# Nanobody variants against the exodeoxyribonuclease 7 small subunit

The surface covered by this nanobody had two parts: an extended, lysine-bearing stretch near the target's N-terminus, and a helical face where charged side chains bordered a hydrophobic patch. The target was the small subunit of exodeoxyribonuclease 7 from Actinomycetes.

Target sequence: MSEEDGKQKPTYEQARTRLEEIVTRLESGGAPLAESMKLWEAGEKLAAYCQQFLDSAKEKIEASKQTES

Starting nanobody: EVQLVESGGGLVKPGGSLRLSCAASGFTLSANASAWFRQAPGKEREFVSAILVTGDTYYADSVKGRFTISRDNAKNSLYLQMNSLRAEDTAVYYCAAEVFDFGDDELWLNNVWGQGTLVTVSS

The predicted pose of the binder on its target:
């Protein structure tokens, strides 16, 4: 919709979806070694980014459990 | 720095064929989703075709069966083969990519567009 071409922080869903596409491509086989290495590198970076979101959500959940149990 | 450069536009008669090329630099096209869009005079930019990292392809209904998107990963280039061209296909065609860009522990989503290439379908 928008024609803006600025950079933005990806949502968790955007990053996860791209990660899933990369994993699917790698699992399908047939990619040349050079392509596979580039896909693996992109996947590793996306996975780290997704983990940061999950870690932040876990911290918020743990903080919200301030009531004694 | 990231860039997309289209080429291959021109004048063609109805029923003819044309092949558009899009060279990517500064990023790996195969690790990112890419697409073709077009904009006819006085109209909104519209989706034409996309190819995902998986290799799956998608087409607007108006071009199915006539246009074929492809990607040459070794040349880092995207292509659009346009067959059976019609007057209503006249537009500026844009190459676009949704690029995940990483640096200094920051991940960014960058929507990259080319400058466009004009396709005119006329008698």

Numbering runs sequentially along each chain, without an antibody scheme. At the start, CDR3 lay along target K7 to P10 and reached onto the helices, CDR1 met target R18 and K38, and CDR2 rested on target E21, I22, T24 and R25. All structures and binding outcomes were computed, not measured.

## 1. A31E and L107I

Under A31E and L107I, predicted affinity held about steady. In CDR1, glutamate reached target K38 and L39, where alanine had only grazed the surface. In CDR3, I107 kept target P10 and Y49 and added L46, but lost a backbone hydrogen bond to K9. Binder T28 and N73 also lost their contacts, so gains and losses may have cancelled. Neither substitution was kept.

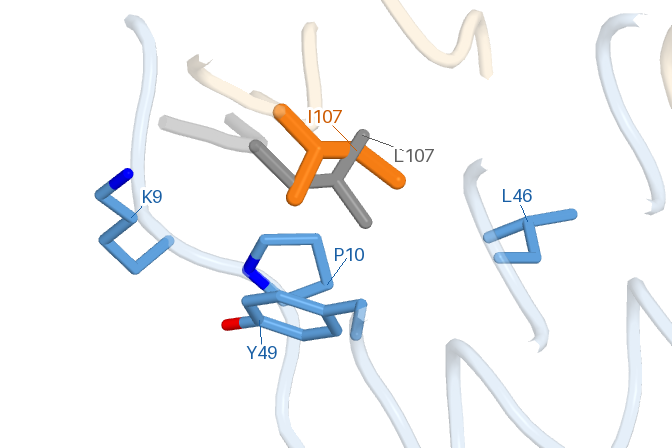
L107I is shown with the old side chain gray, the new one orange, and target K9, P10, L46 and Y49 blue. In every panel, a dashed line is a polar contact in that particular model; a bond that most other predictions lack is treated as absent in the text.

## 2. F102Y and L109D

F102Y with L109D likely made the nanobody a far looser binder than the start. In CDR3, F102 had rested against target K45, while L109 paired backbones with target Q8 and covered P10. The variant could not be placed reliably and was dropped. A charge beside proline or an added hydroxyl could be costly to bury, but their effects were not separated.

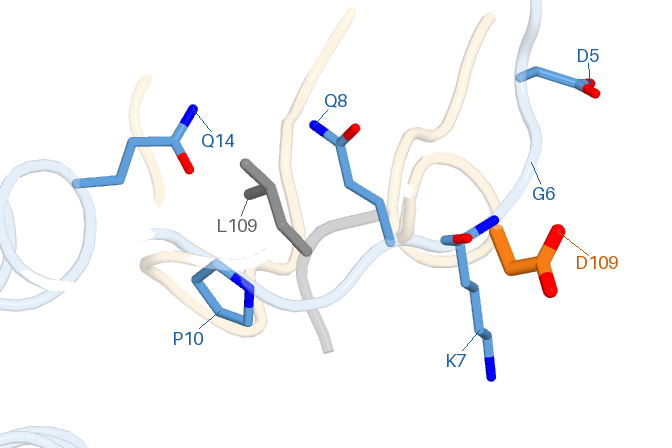
L109D is shown on the earlier design's pose, near target G6, K7, Q8, P10 and Q14.

## 3. F100T

The binder with F100T was predicted to underperform the starting design. This CDR3 phenylalanine had nestled among target P10, Q14, A15, R18 and L46. No dependable pose emerged for the variant, but a small, polar threonine probably could not fill that space. F100 stayed.

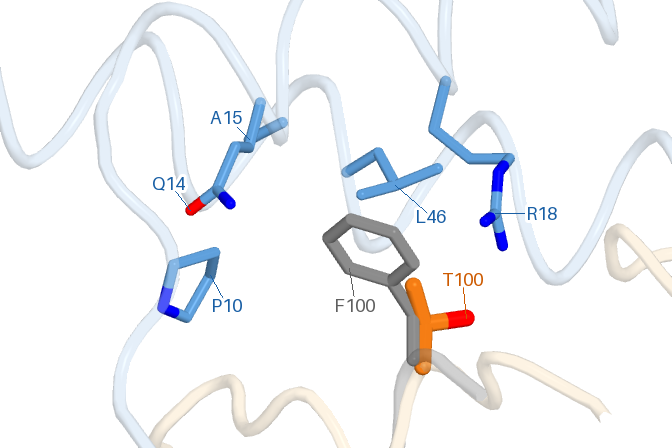
F100T is shown among target P10, Q14, A15, R18 and L46.

## 4. A31I and L107I

Under A31I and L107I, modelled affinity went up, and this became the best design so far. Unlike alanine, I31 lay firmly against target K38 and L39 and made a backbone hydrogen bond to R18. I107 again traded its bond to target K9 for contact with L46. Variant 1 differed only at position 31, so isoleucine was preferred to glutamate there, plausibly because it suited the leucine and the lysine's hydrocarbon stem.

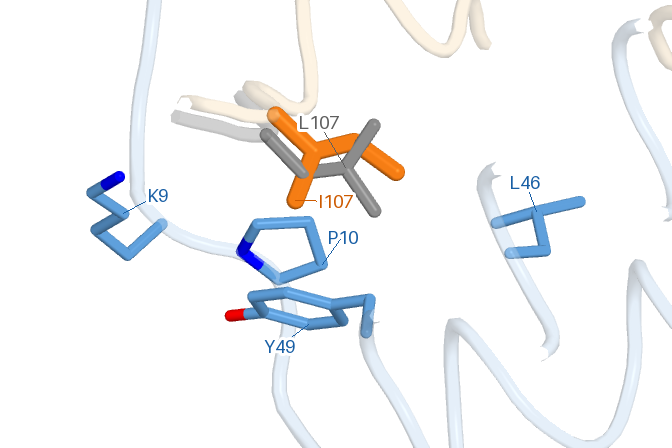
L107I is shown beside target K9, P10, L46 and Y49.

## 5. I107E

I107E likely left binding neither tighter nor looser than in the best design so far. The residue left target P10, L46 and Y49 for K7 and Q8, while binder W108 moved onto target P10 and paired backbones with Q8. This rearrangement of CDR3 may have offset the lost hydrophobic contact. I107 was retained.

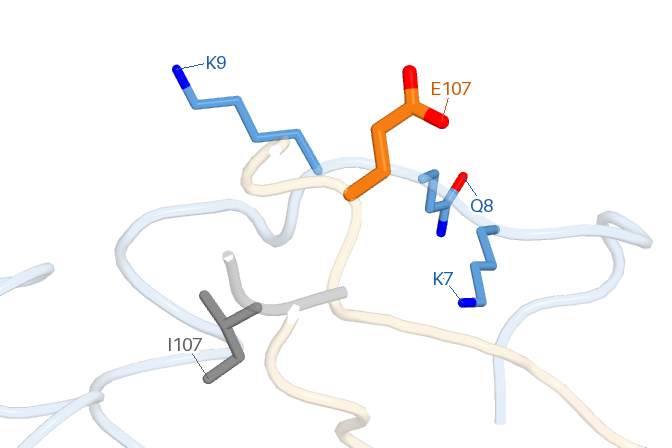
I107E is shown near target K7, Q8 and K9, with the old binder laid onto the new pose.

## 6. A33T and L52K

The binder with A33T and L52K was predicted to outbind the best design so far, and both were carried forward. The old side chains had hardly reached the target. Now T33 in CDR1 hydrogen-bonded to target R18, and K52 in CDR2 formed a salt bridge with target E21. Each gave a charged residue a polar partner, so either or both could explain the gain.

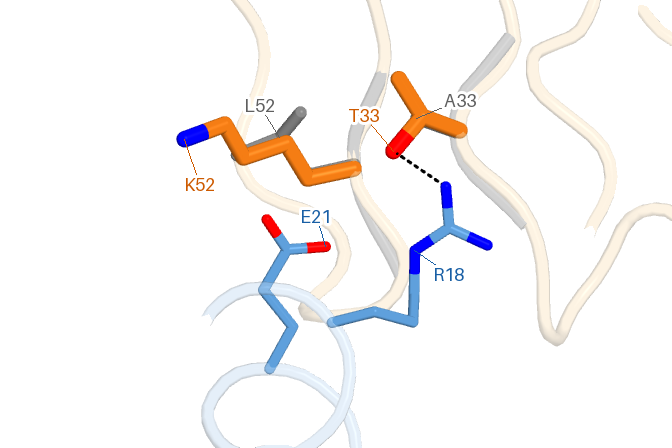
L52K and A33T are shown with target R18 and E21.

## 7. N32A

With N32A, computed affinity rose, and the substitution was kept. This CDR1 position gave up a hydrogen bond to target R18. Elsewhere, binder I31 gained target A42, and binder N111 paired backbones with target G6, although contacts at binder T28 and I107 were lost. The smaller residue may have let the loops settle better, while binder T33 and E98 still satisfied the arginine.

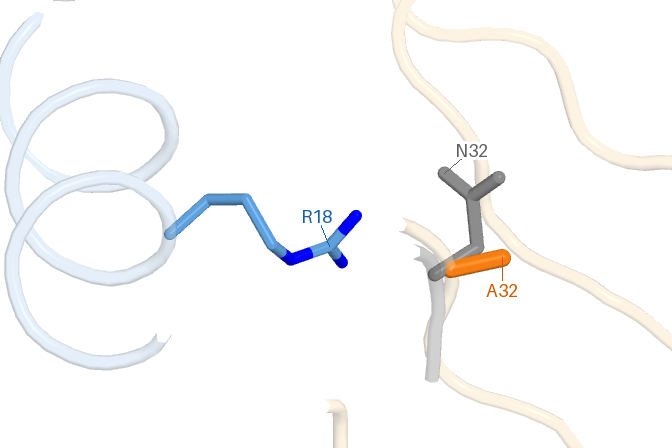
N32A is shown next to target R18.

## 8. N111E

N111E likely loosened binding relative to the best design so far and was set aside. The CDR3 glutamate kept the backbone pairing with target G6 and pressed against it, but binder framework residue W113 lost its backbone hydrogen bond to target D5. Added negative charge may also have sat poorly near the target's acidic N-terminus.

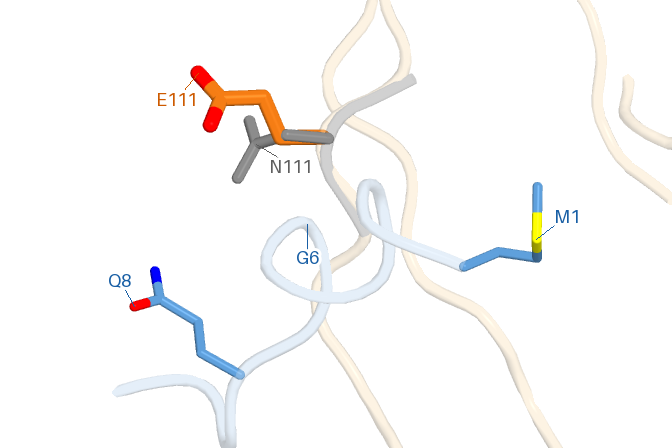
N111E is shown with target M1, G6 and Q8.

## 9. V53W

The binder with V53W fell short of the best design so far in predicted binding. In CDR2, valine had fitted against target E21, I22 and R25. Tryptophan added target R18 and L39 and a hydrogen bond to E21, but binder I31 lost target K38 and L39, and binder S30 lost target E35. The large ring apparently crowded out CDR1, and valine stayed.

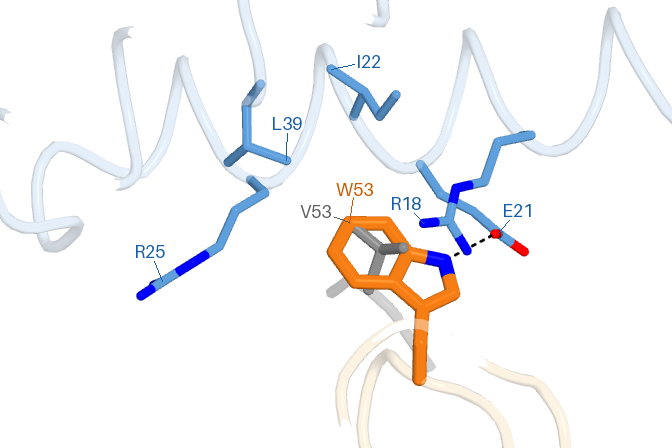
V53W is shown among target R18, E21, I22, R25 and L39.

## 10. F100V and N111H

Under F100V and N111H, predicted affinity fell sharply. Of the target pocket around phenylalanine, valine reached only R18. H111 preserved the backbone pairing with target G6, but binder W113 lost its bond to target D5. An underfilled pocket would agree with variant 3, though histidine may have shared the cost. Neither was kept.

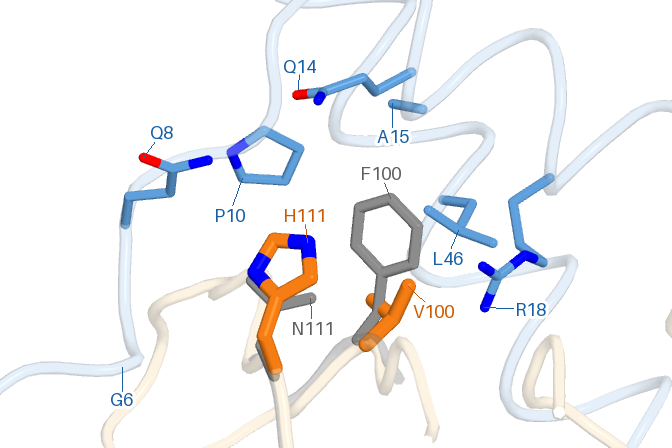
F100V and N111H are shown with target G6, Q8, P10, Q14, A15, R18 and L46.

## 11. N111Y

N111Y likely gave a looser binder than the best design so far. Tyrosine held the pairing with target G6, touched Q8 and hydrogen-bonded to Q14, yet the bond from binder W113 to target D5 disappeared again. Every replacement at 111 was larger than asparagine and shared that loss, suggesting a problem of fit more than charge. N111 remained.

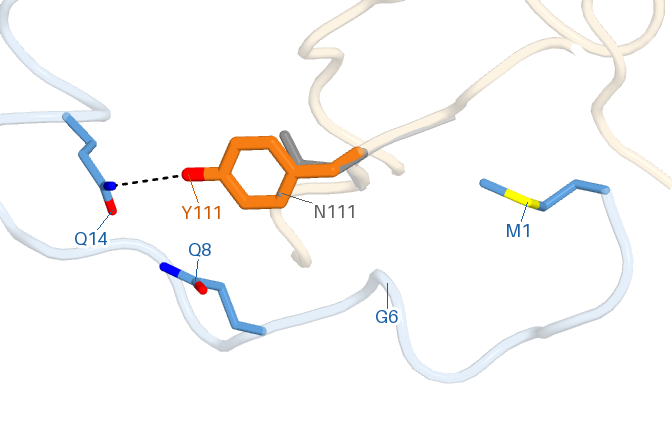
N111Y is shown with target M1, G6, Q8 and Q14.

## 12. D56S and N110Y

The binder with D56S and N110Y was predicted to trail the best design so far by a wide margin and was dropped. Position 56 in CDR2 had no stable target contact before or after. In CDR3, N110 had leaned on target K7, whereas tyrosine only brushed E4, G6 and K7. The pose shifted, breaking bonds from binder T33 to target R18 and binder N111 to target G6. Tyrosine's bulk is a plausible cause, but an indirect effect of D56S was not excluded.

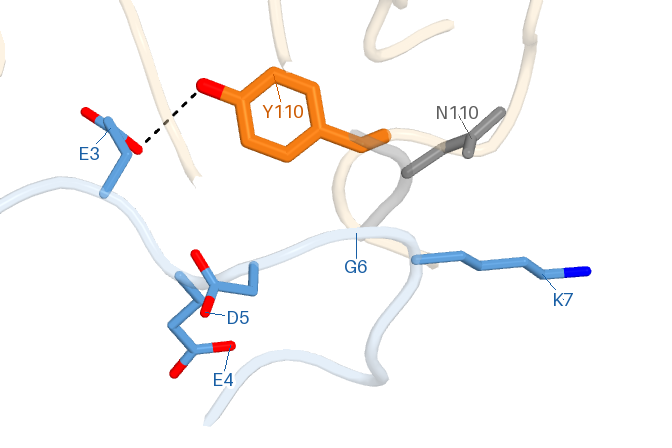
N110Y is shown along target E3, E4, D5, G6 and K7.

## 13. T28S and F102L

Under T28S and F102L, modelled affinity stayed about level, and neither was adopted. In CDR1, serine sat more closely against target K38 than threonine had. L102 covered target A42, K45 and L46 as phenylalanine had, adding a backbone hydrogen bond to K45, while binder I107 lost target P10. The patch seemed to accept a nonaromatic hydrophobic residue, at least alongside S28.

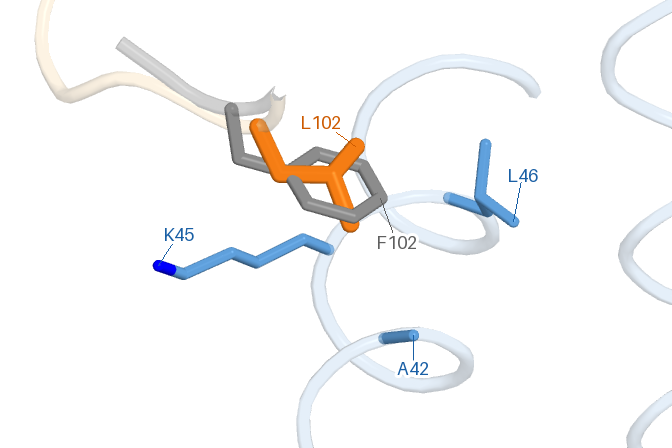
F102L is shown against target A42, K45 and L46.

## 14. A32D and E106D

A32D with E106D likely made binding far looser than in the best design so far, and both were discarded. Glancing contacts became salt bridges, from D32 in CDR1 to target R18 and from D106 in CDR3 to target K9. However, binder I31 lost target A42, and binder W113 lost target D5. The contacts did not readily explain so large a drop; stripping water from the carboxylates may have cost more than the bridges returned.

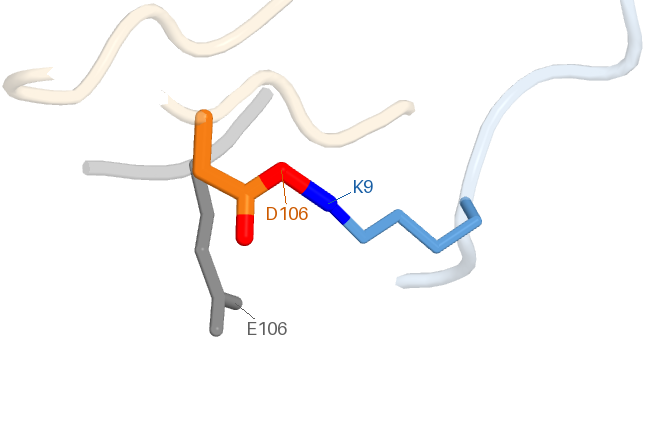
E106D is shown beside target K9.

## 15. E98K

The binder with E98K was expected to bind less well than the best design so far. This CDR3 position kept its backbone hydrogen bond to target R18 but lost the salt bridge. Replacing the arginine's counter-charge with another positive charge probably explained the decline. E98 was retained.

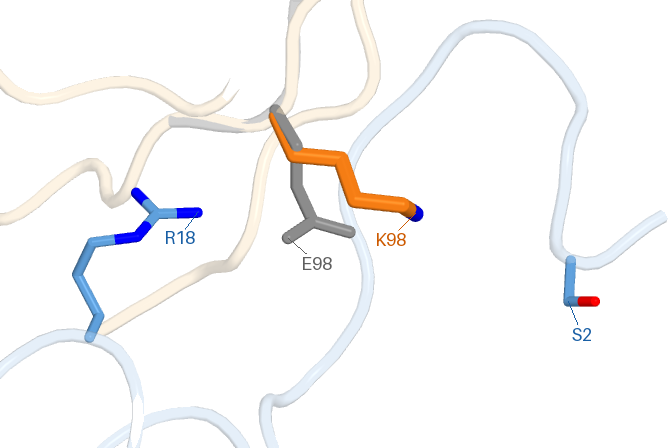
E98K is shown with target S2 and R18.

## 16. I31L

Under I31L, predicted affinity went down. Leucine kept target R18, K38 and L39 but no longer reached A42. Binder S30 and N73 lost packing against target E35, and binder W113 lost its bond to target D5. Since the side chains are isomers, isoleucine's branch near the backbone probably fitted better, and it stayed.

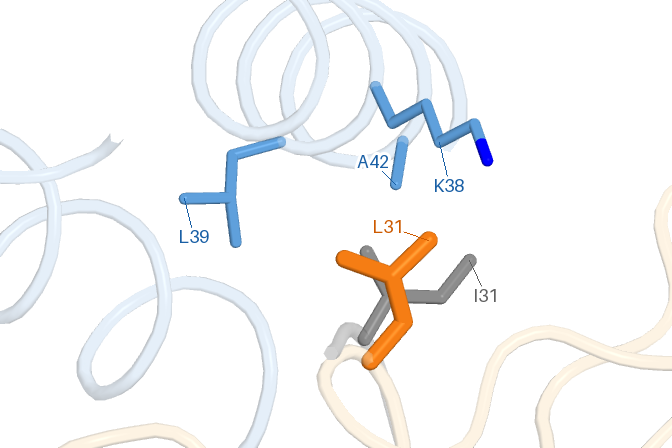
I31L is shown against target K38, L39 and A42.

## The final design and what the target wants

The best design overall was variant 7, carrying A31I, N32A, A33T, L52K and L107I. It was predicted to bind far better than the start, with a confidently modelled interface.

Final sequence: EVQLVESGGGLVKPGGSLRLSCAASGFTLSIATSAWFRQAPGKEREFVSAIKVTGDTYYADSVKGRFTISRDNAKNSLYLQMNSLRAEDTAVYYCAAEVFDFGDDEIWLNNVWGQGTLVTVSS

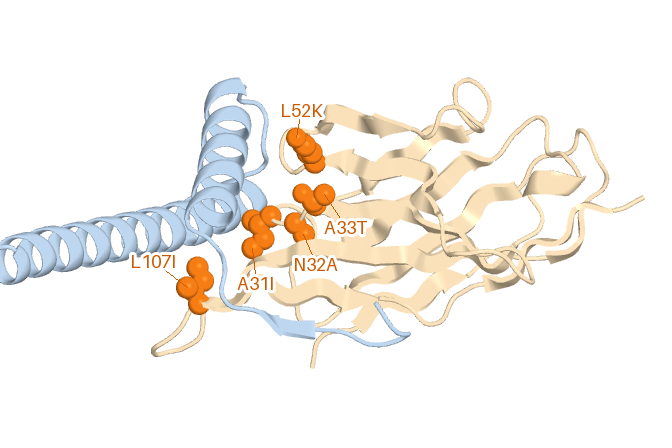
The final complex is shown with the target pale blue, the binder pale orange, and side chains that differ from the start as orange spheres.

On the helical face, the predictions favored hydrophobic side chains of well-matched shape: phenylalanine at binder 100 in the pocket between target P10, A15 and L46, isoleucine at 31 against target K38, L39 and A42, and a compact valine at 53. Binder positions 102 and 107 appeared more tolerant.

Around target R18, they favored glutamate at binder 98 and a small alanine at 32. Binder T33 and K52 were favored as a pair, although the lysine's salt bridge was not among the final design's contacts. Along the target's N-terminal stretch, they favored preserving the backbone hydrogen bonds of binder L109, N111 and W113, with asparagine at 110 and 111.

The predictions argued against shrinking binder 100, enlarging 53 or 111, and placing a positive charge at 98. Aspartate at 32, 106 or 109 and tyrosine at 102 or 110 were suspect, though each was tried only in a pair. New contacts often failed to improve predicted binding when existing ones were lost elsewhere.